The binder covered a surface of an Imm1 family immunity protein from Actinokineospora that consisted mostly of β-strands, bordered by loops and a short stretch of helix. Acidic side chains lay there alongside aromatic and small hydrophobic ones.

The target sequence was: MTNPPQSVYSLDSLDGDPAPVLEALRNRAADQARVDSRSGTVWWLDDVSPDHDRCLIVGVRGEVGVLVWDDEDTGSCIPEHGLNTTDVDYFTVTGDHYPQQPGREVPVDQVIEAAREFVATRRRPSNIRWISDTRPRG

The starting binder was this nanobody: EVQLVESGGGLVQAGESLRLSCAASGSISSIPGMGWYRQPPGKQREGVAAITSDDHPSYAESVKGRFAISKANAKNTVYLQMNSLRPEDTAVYYCKVLILPRRYWGQGTQVTVSS

Modelled complex:
Amino acid sequence: MTNPPQSVYSLDSLDGDPAPVLEALRNRAADQARVDSRSGTVWWLDDVSPDHDRCLIVGVRGEVGVLVWDDEDTGSCIPEHGLNTTDVDYFTVTGDHYPQQPGREVPVDQVIEAAREFVATRRRPSNIRWISDTRPRG
Amino acid sequence: EVQLVESGGGLVQAGESLRLSCAASGSISSIPGMGWYRQPPGKQREGVAAITSDDHPSYAESVKGRFAISKANAKNTVYLQMNSLRPEDTAVYYCKVLILPRRYWGQGTQVTVSS
Repeated sequence: MTNPPQSVYSLDSLDGDPAPVLEALRNRAADQARVDSRSGTVWWLDDVSPDHDRCLIVGVRGEVGVLVWDDEDTGSCIPEHGLNTTDVDYFTVTGDHYPQQPGREVPVDQVIEAAREFVATRRRPSNIRWISDTRPRG
Repeated sequence: EVQLVESGGGLVQAGESLRLSCAASGSISSIPGMGWYRQPPGKQREGVAAITSDDHPSYAESVKGRFAISKANAKNTVYLQMNSLRPEDTAVYYCKVLILPRRYWGQGTQVTVSS
């Protein structure tokens, strides 16, 4: 019996080991290069406890991917110089649609490094300059 | 639209138990992380318990051993079993859930513990 694909990884379950997340990201990026896809795949890296509630949203779309930081203390943050100027279609591994607003895409190597850092340290990734996403939430 | 409904609050005597429920309604695909928070009279809201998408619970030190968080994924419901209640547990209790891509708060339910 196989485990279902994961859209959400708990940092508590990963226990500092980023390998399952990095394997998922790298395999999906490689698959997308082969099929010339214009859409990406997105996951949530979730870190919730009584003391904090934060999440790193990561995605891959070939040579780029997404990063979003959500933290109950600081709110939503996005990369300072995100590459996409329009919404881009992203889906979970189970096919649920989560379009990614402008300003969220970065080179895919930065997504992979950010995921590694967050899982290993439980701190907001430092390889990205972050800005607050002050757009109204719908 | 997602709505969260807390229930199970009320007035009890010290040492008694209550079970809070938080049910999510609407069309949702998953509920990764869930938590219970409380706001005592005249104080800031504080975390009480949280449970991860893969059922790892965690607790504030003040409630460890007395409170137990659980969830029923098929019902999109999280529970907080509160045993050995003390007057200092008096607060409005709120659930918070991550229902992708946003976090949602419930409206709150009052728990009052008399001595």

All structures and binding changes were computational predictions, and none was checked by measurement. Numbering runs sequentially along each chain, without an antibody scheme. Each design was made from, and compared with, the best so far, called the baseline.

Initially, the binder's first binding loop, CDR1, rested on target Val8. CDR2 covered Ser10, Ser13, Val48 and Ser49, while CDR3 reached Trp44, Tyr98, Asp53 and Glu72.

## R103H

R103H, in CDR3, was predicted to bind worse. Binder Arg103 had formed a salt bridge with target Asp53, whereas the histidine variant could not be placed reliably on the target. Shorter and mostly neutral, histidine probably could not replace that charge pair.

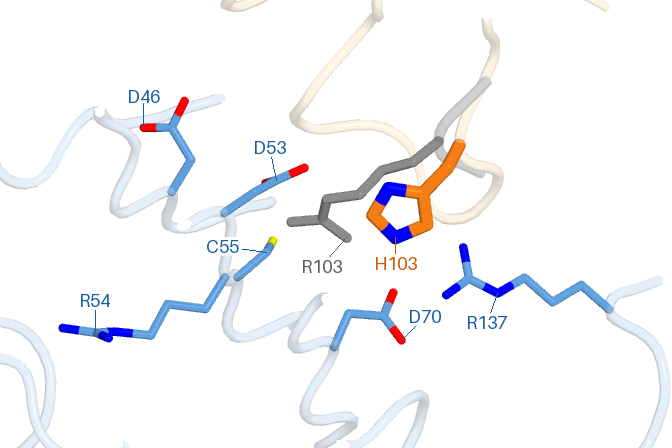
R103H near target Asp53 and Asp70, with the old side chain gray, the new one orange and target residues blue. These views use one predicted model apiece and draw its polar contacts as dashes; the text counts only contacts that most of the models share.

## L98V/R103P

Predicted binding was far worse with L98V/R103P, both in CDR3. Binder Leu98 had only grazed target Asp46, while Arg103 had paired with Asp53. No dependable complex emerged. Proline removed the charge and may have distorted the loop, but its effect could not be separated from valine's.

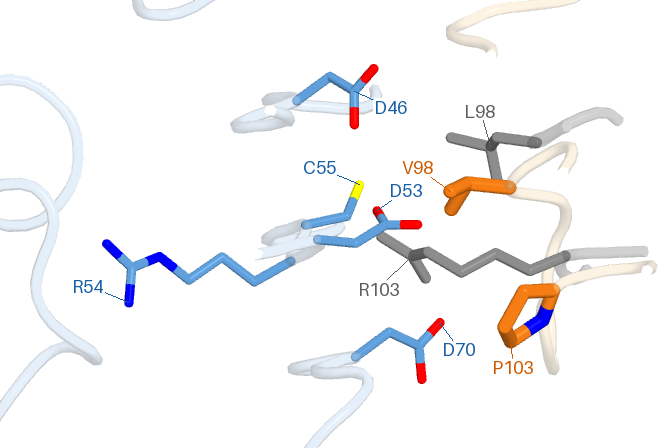
L98V/R103P laid onto the baseline's pose, near target Asp46 and Asp53.

## S58Y

The CDR2 mutation S58Y gave worse predicted binding. Binder Ser58 had lightly touched target Val48, Ser49 and Pro50. Tyrosine may have been too bulky there, although the model was too uncertain to show it.

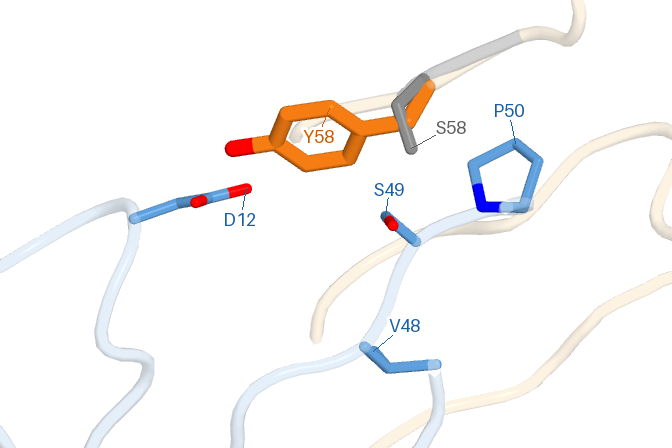
S58Y overlaid on the baseline's pose, beside target Val48, Ser49 and Pro50.

## S53Y

S53Y, also in CDR2, left predicted binding about the same. The ring lay against target Val8, which serine had scarcely reached, and binder Arg103 gained contacts with target Asp70 and the backbone of Asp53. These additions brought no evident benefit, and the mutation was not kept.

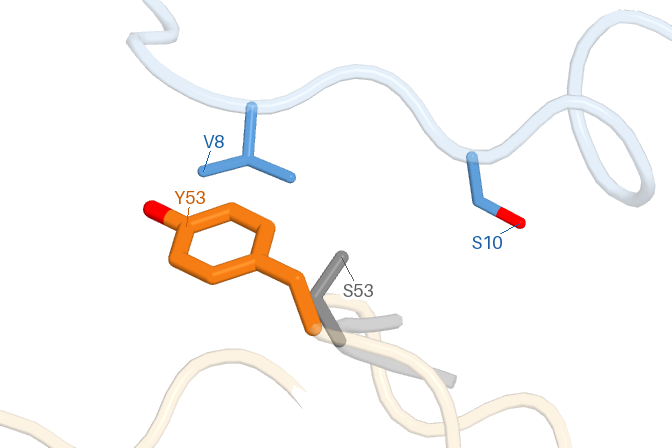
S53Y beside target Val8 and Ser10.

## Y59F

With Y59F in CDR2, the nanobody was predicted to bind about as well as before. Either ring just brushed target Pro50, suggesting that the hydroxyl contributed little. The starting design remained the baseline.

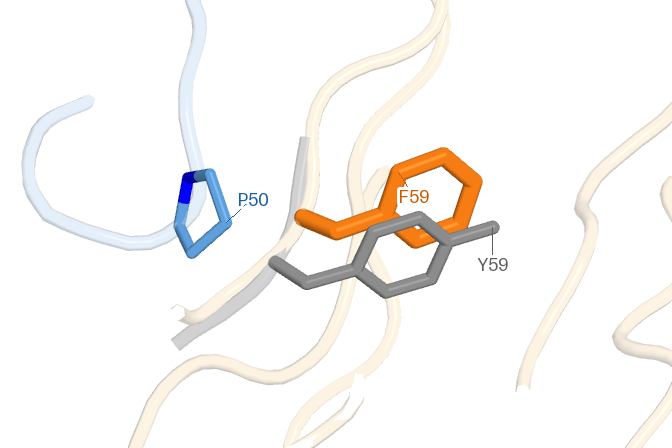
Y59F beside target Pro50.

## R102Y/R103H

The CDR3 pair R102Y/R103H was predicted to bind worse. Binder Arg102 had sat near target Arg137, so replacing it could have eased repulsion, but the arginine that paired with target Asp53 went too. As with R103H alone, no reliable arrangement was found.

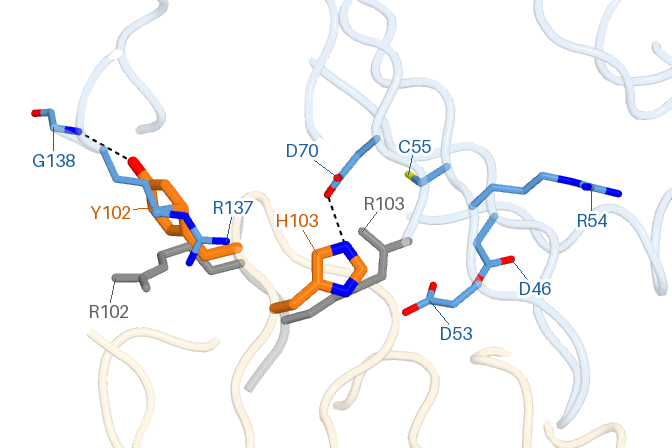
R102Y/R103H near target Asp53, Asp70 and Arg137.

## P32L

P32L, in CDR1, was predicted to bind better and became the baseline. Leucine kept proline's contact with target Val8 and also reached Trp44, plausibly burying more hydrophobic surface. Elsewhere, the backbone of binder Pro101 gained a hydrogen bond to target Arg137, and binder Arg103 gained one to the backbone of target Asp53.

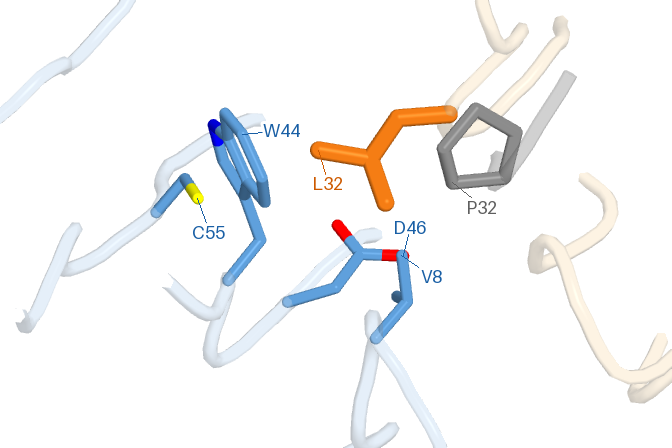
P32L beside target Val8 and Trp44.

## S29T

Predicted binding hardly moved with S29T in CDR1. Threonine hydrogen-bonded to target Tyr98, which serine had only skimmed, while binder Arg103 lost its contact with target Glu72. A new hydrogen bond may gain little when it replaces one to water. The baseline stood.

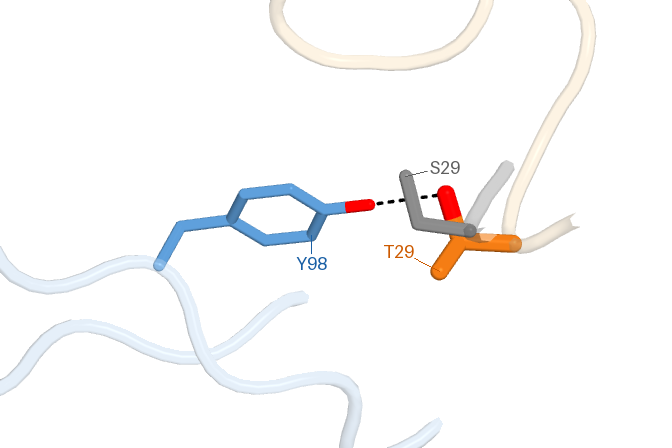
S29T beside target Tyr98.

## A50I

The design carrying A50I in CDR2 was predicted to bind worse. Binder Ala50 had nestled against target Ser49, and the variant had no trustworthy placement. A spot that suited a methyl group probably lacked room for branched isoleucine.

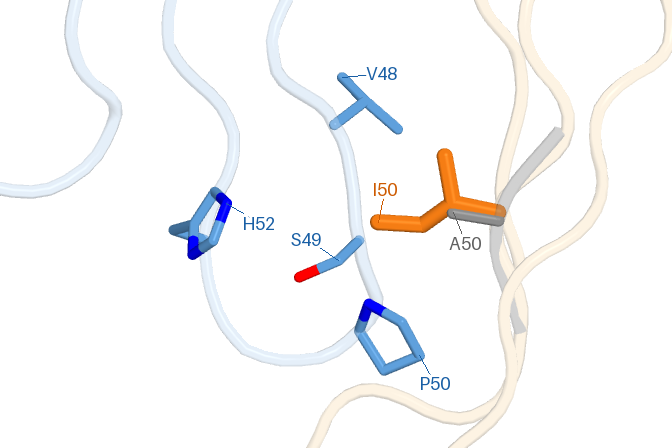
A50I laid onto the baseline's pose, near target Val48 and Ser49.

## R103G

In CDR3, R103G made predicted binding worse. By now, binder Arg103 formed salt bridges with target Asp53 and Asp70, hydrogen-bonded to the Asp53 backbone and lay against Glu72. Glycine had no side chain to do this work, which may explain why the complex became uncertain.

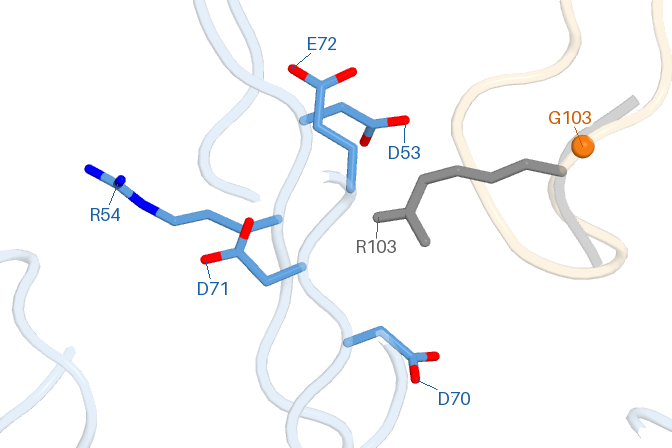
R103G near target Asp53, Asp70 and Glu72.

## R103Y

R103Y, at the same position, was predicted to bind far worse. No convincing complex was modelled. Tyrosine offered bulk but no positive charge for target Asp53 and Asp70. Together with histidine and glycine, it suggested that this acidic patch favored arginine's charge and reach.

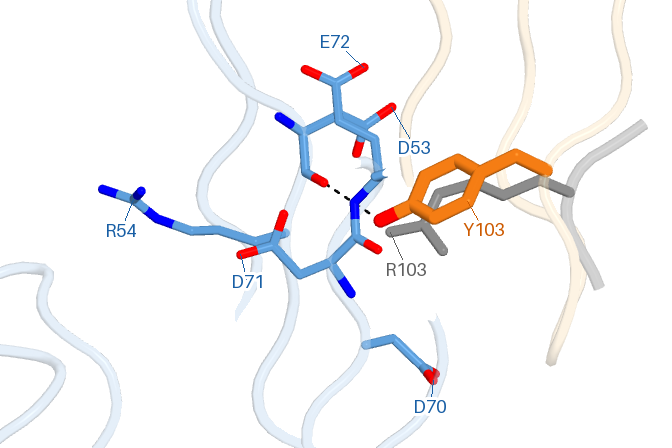
R103Y near target Asp53, Asp70 and Glu72.

## S29K/L98K

S29K/L98K, spanning CDR1 and CDR3, was predicted to bind far better, and both mutations joined P32L in the baseline. Where binder Leu98 had merely grazed target Asp70, Lys98 formed salt bridges with Asp46 and Asp53. Binder Lys29 turned serine's faint touch on target Tyr98 into close packing and hydrogen-bonded to the backbone of His97.

Other contacts appeared too: the backbone of binder Gly33 hydrogen-bonded to target Asp46, binder Asp54 did so to target Ser10, and binder His56 met target Asp12. Replacing a hydrocarbon with a positive charge among carboxylates made chemical sense, but neither lysine was tested alone, so the credit belonged to the pair.

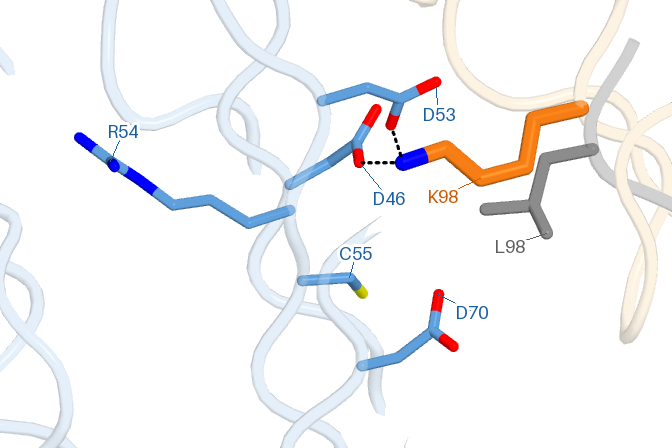
L98K among target Asp46, Asp53 and Asp70.

## L100P

Better predicted binding followed L100P in CDR3, and it was carried forward. Leucine had contacted target Trp44 and Tyr98, while proline kept only Trp44. However, binder Ser30 now leaned on Trp44 and made a backbone hydrogen bond to Tyr98, and binder Lys29 reached target Asp96. Compact proline may have let CDR1 settle closer, or stiffened CDR3 in a useful shape.

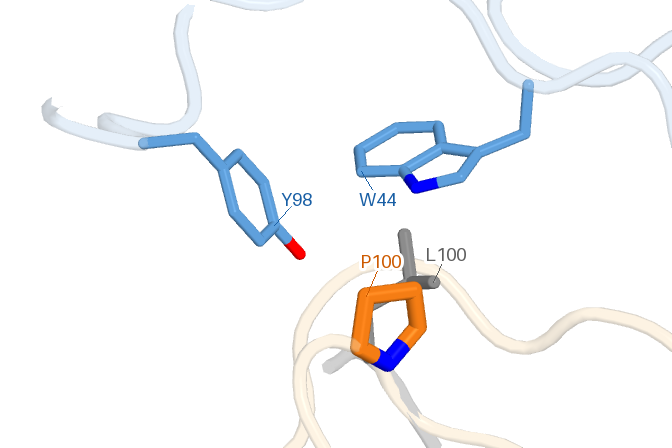
L100P beside target Trp44 and Tyr98.

## T52L

T52L, in CDR2, was predicted to bind far worse. Threonine had sat against target Ser10 and Asp12, while leucine kept Ser10 and traded Asp12 for Val48. The CDR1 contacts gained with L100P disappeared, although binder Ser30 found target Asp96 and binder Pro100 found Tyr98. The larger side chain may have shifted the whole binder.

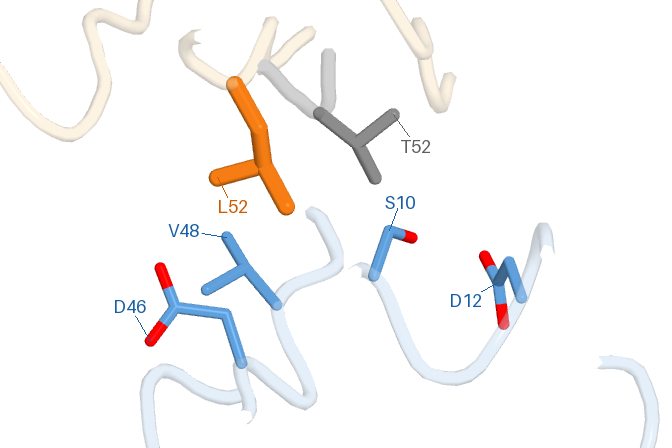
T52L near target Ser10, Asp12 and Val48.

## K98M/P100V

The prediction for K98M/P100V, in CDR3, was far worse binding. Methionine lost lysine's salt bridges to target Asp46 and Asp53 and only brushed Asp70. Valine contacted target Trp44 and Tyr98, while binder Ser30 lost both. The missing charge was a likely cause, but losing proline could also have contributed.

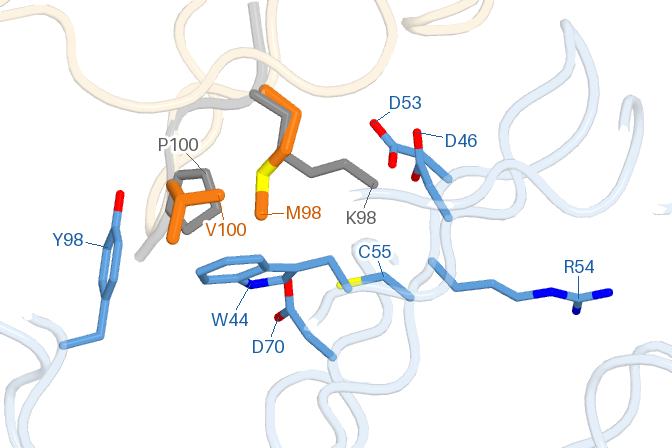
K98M/P100V near target Trp44, Asp46, Asp53 and Tyr98.

## T52K

With T52K in CDR2, predicted binding was far worse. Lysine formed a salt bridge with target Asp12, touched Val48 and hydrogen-bonded to its backbone. Yet threonine's packing against Ser10 and Asp12 vanished, as did the CDR1 contacts gained with L100P. Since leucine fared similarly, size seemed to matter more here than charge pairing.

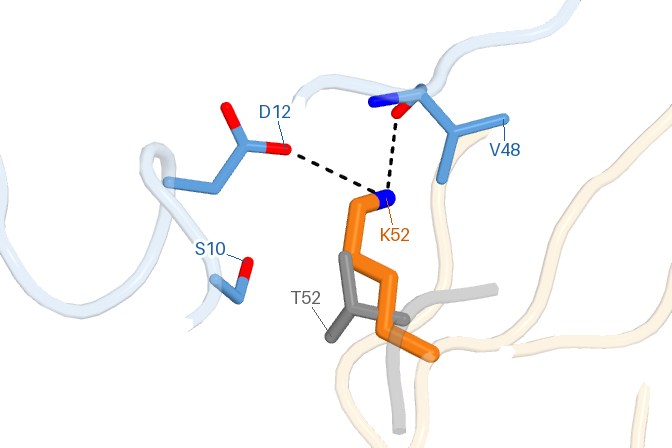
T52K near target Ser10, Asp12 and Val48.

## S58P/Y59L

The CDR2 pair S58P/Y59L was predicted to bind far worse. Binder position 58 went from skimming target Val48, Ser49 and Pro50 to skimming Asp12 and Val48, and position 59 still just reached Pro50. These faint contacts did not explain so large an effect. Binder Lys29, Ser30 and Pro100 changed partners as they had with T52L, hinting at a wider shift.

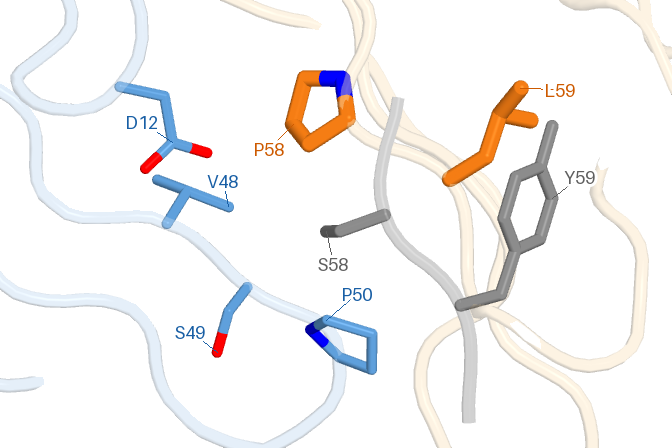
S58P/Y59L near target Asp12, Val48 and Pro50.

## What the predictions favored

The best design carried S29K/P32L/L98K/L100P and was predicted to bind far better than the starting nanobody.

Its sequence was: EVQLVESGGGLVQAGESLRLSCAASGSIKSILGMGWYRQPPGKQREGVAAITSDDHPSYAESVKGRFAISKANAKNTVYLQMNSLRPEDTAVYYCKVKIPPRRYWGQGTQVTVSS

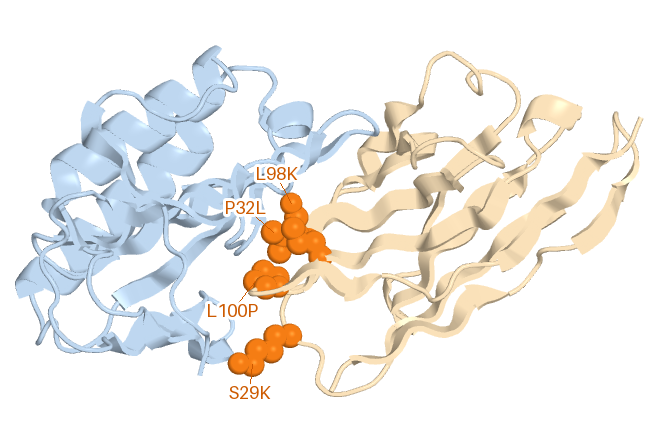
The final complex, with the target pale blue, the binder pale orange and side chains that differ from the start as orange spheres.

The predictions favored long, positive CDR3 side chains facing the target's acidic patch: Lys96 with Asp53 and Glu72, Lys98 with Asp46 and Asp53, and Arg103 with Asp53 and Asp70. The evidence was most direct for Arg103, while Lys96 was never varied.

Around target Val8, Trp44 and Tyr98, they favored hydrophobic leucine at binder position 32 and compact proline at 100, with Lys29 and Ser30 lying close against the target. In CDR2, they favored small residues at 50 and 52, beside the polar Asp54 and His56 that hydrogen-bonded to target Ser13.

The predictions argued against neutral replacements at binder position 103, added bulk at 50, 52 or 58, and the combinations K98M/P100V and S58P/Y59L. Even a new salt bridge did not improve predicted binding when the fit elsewhere was disturbed.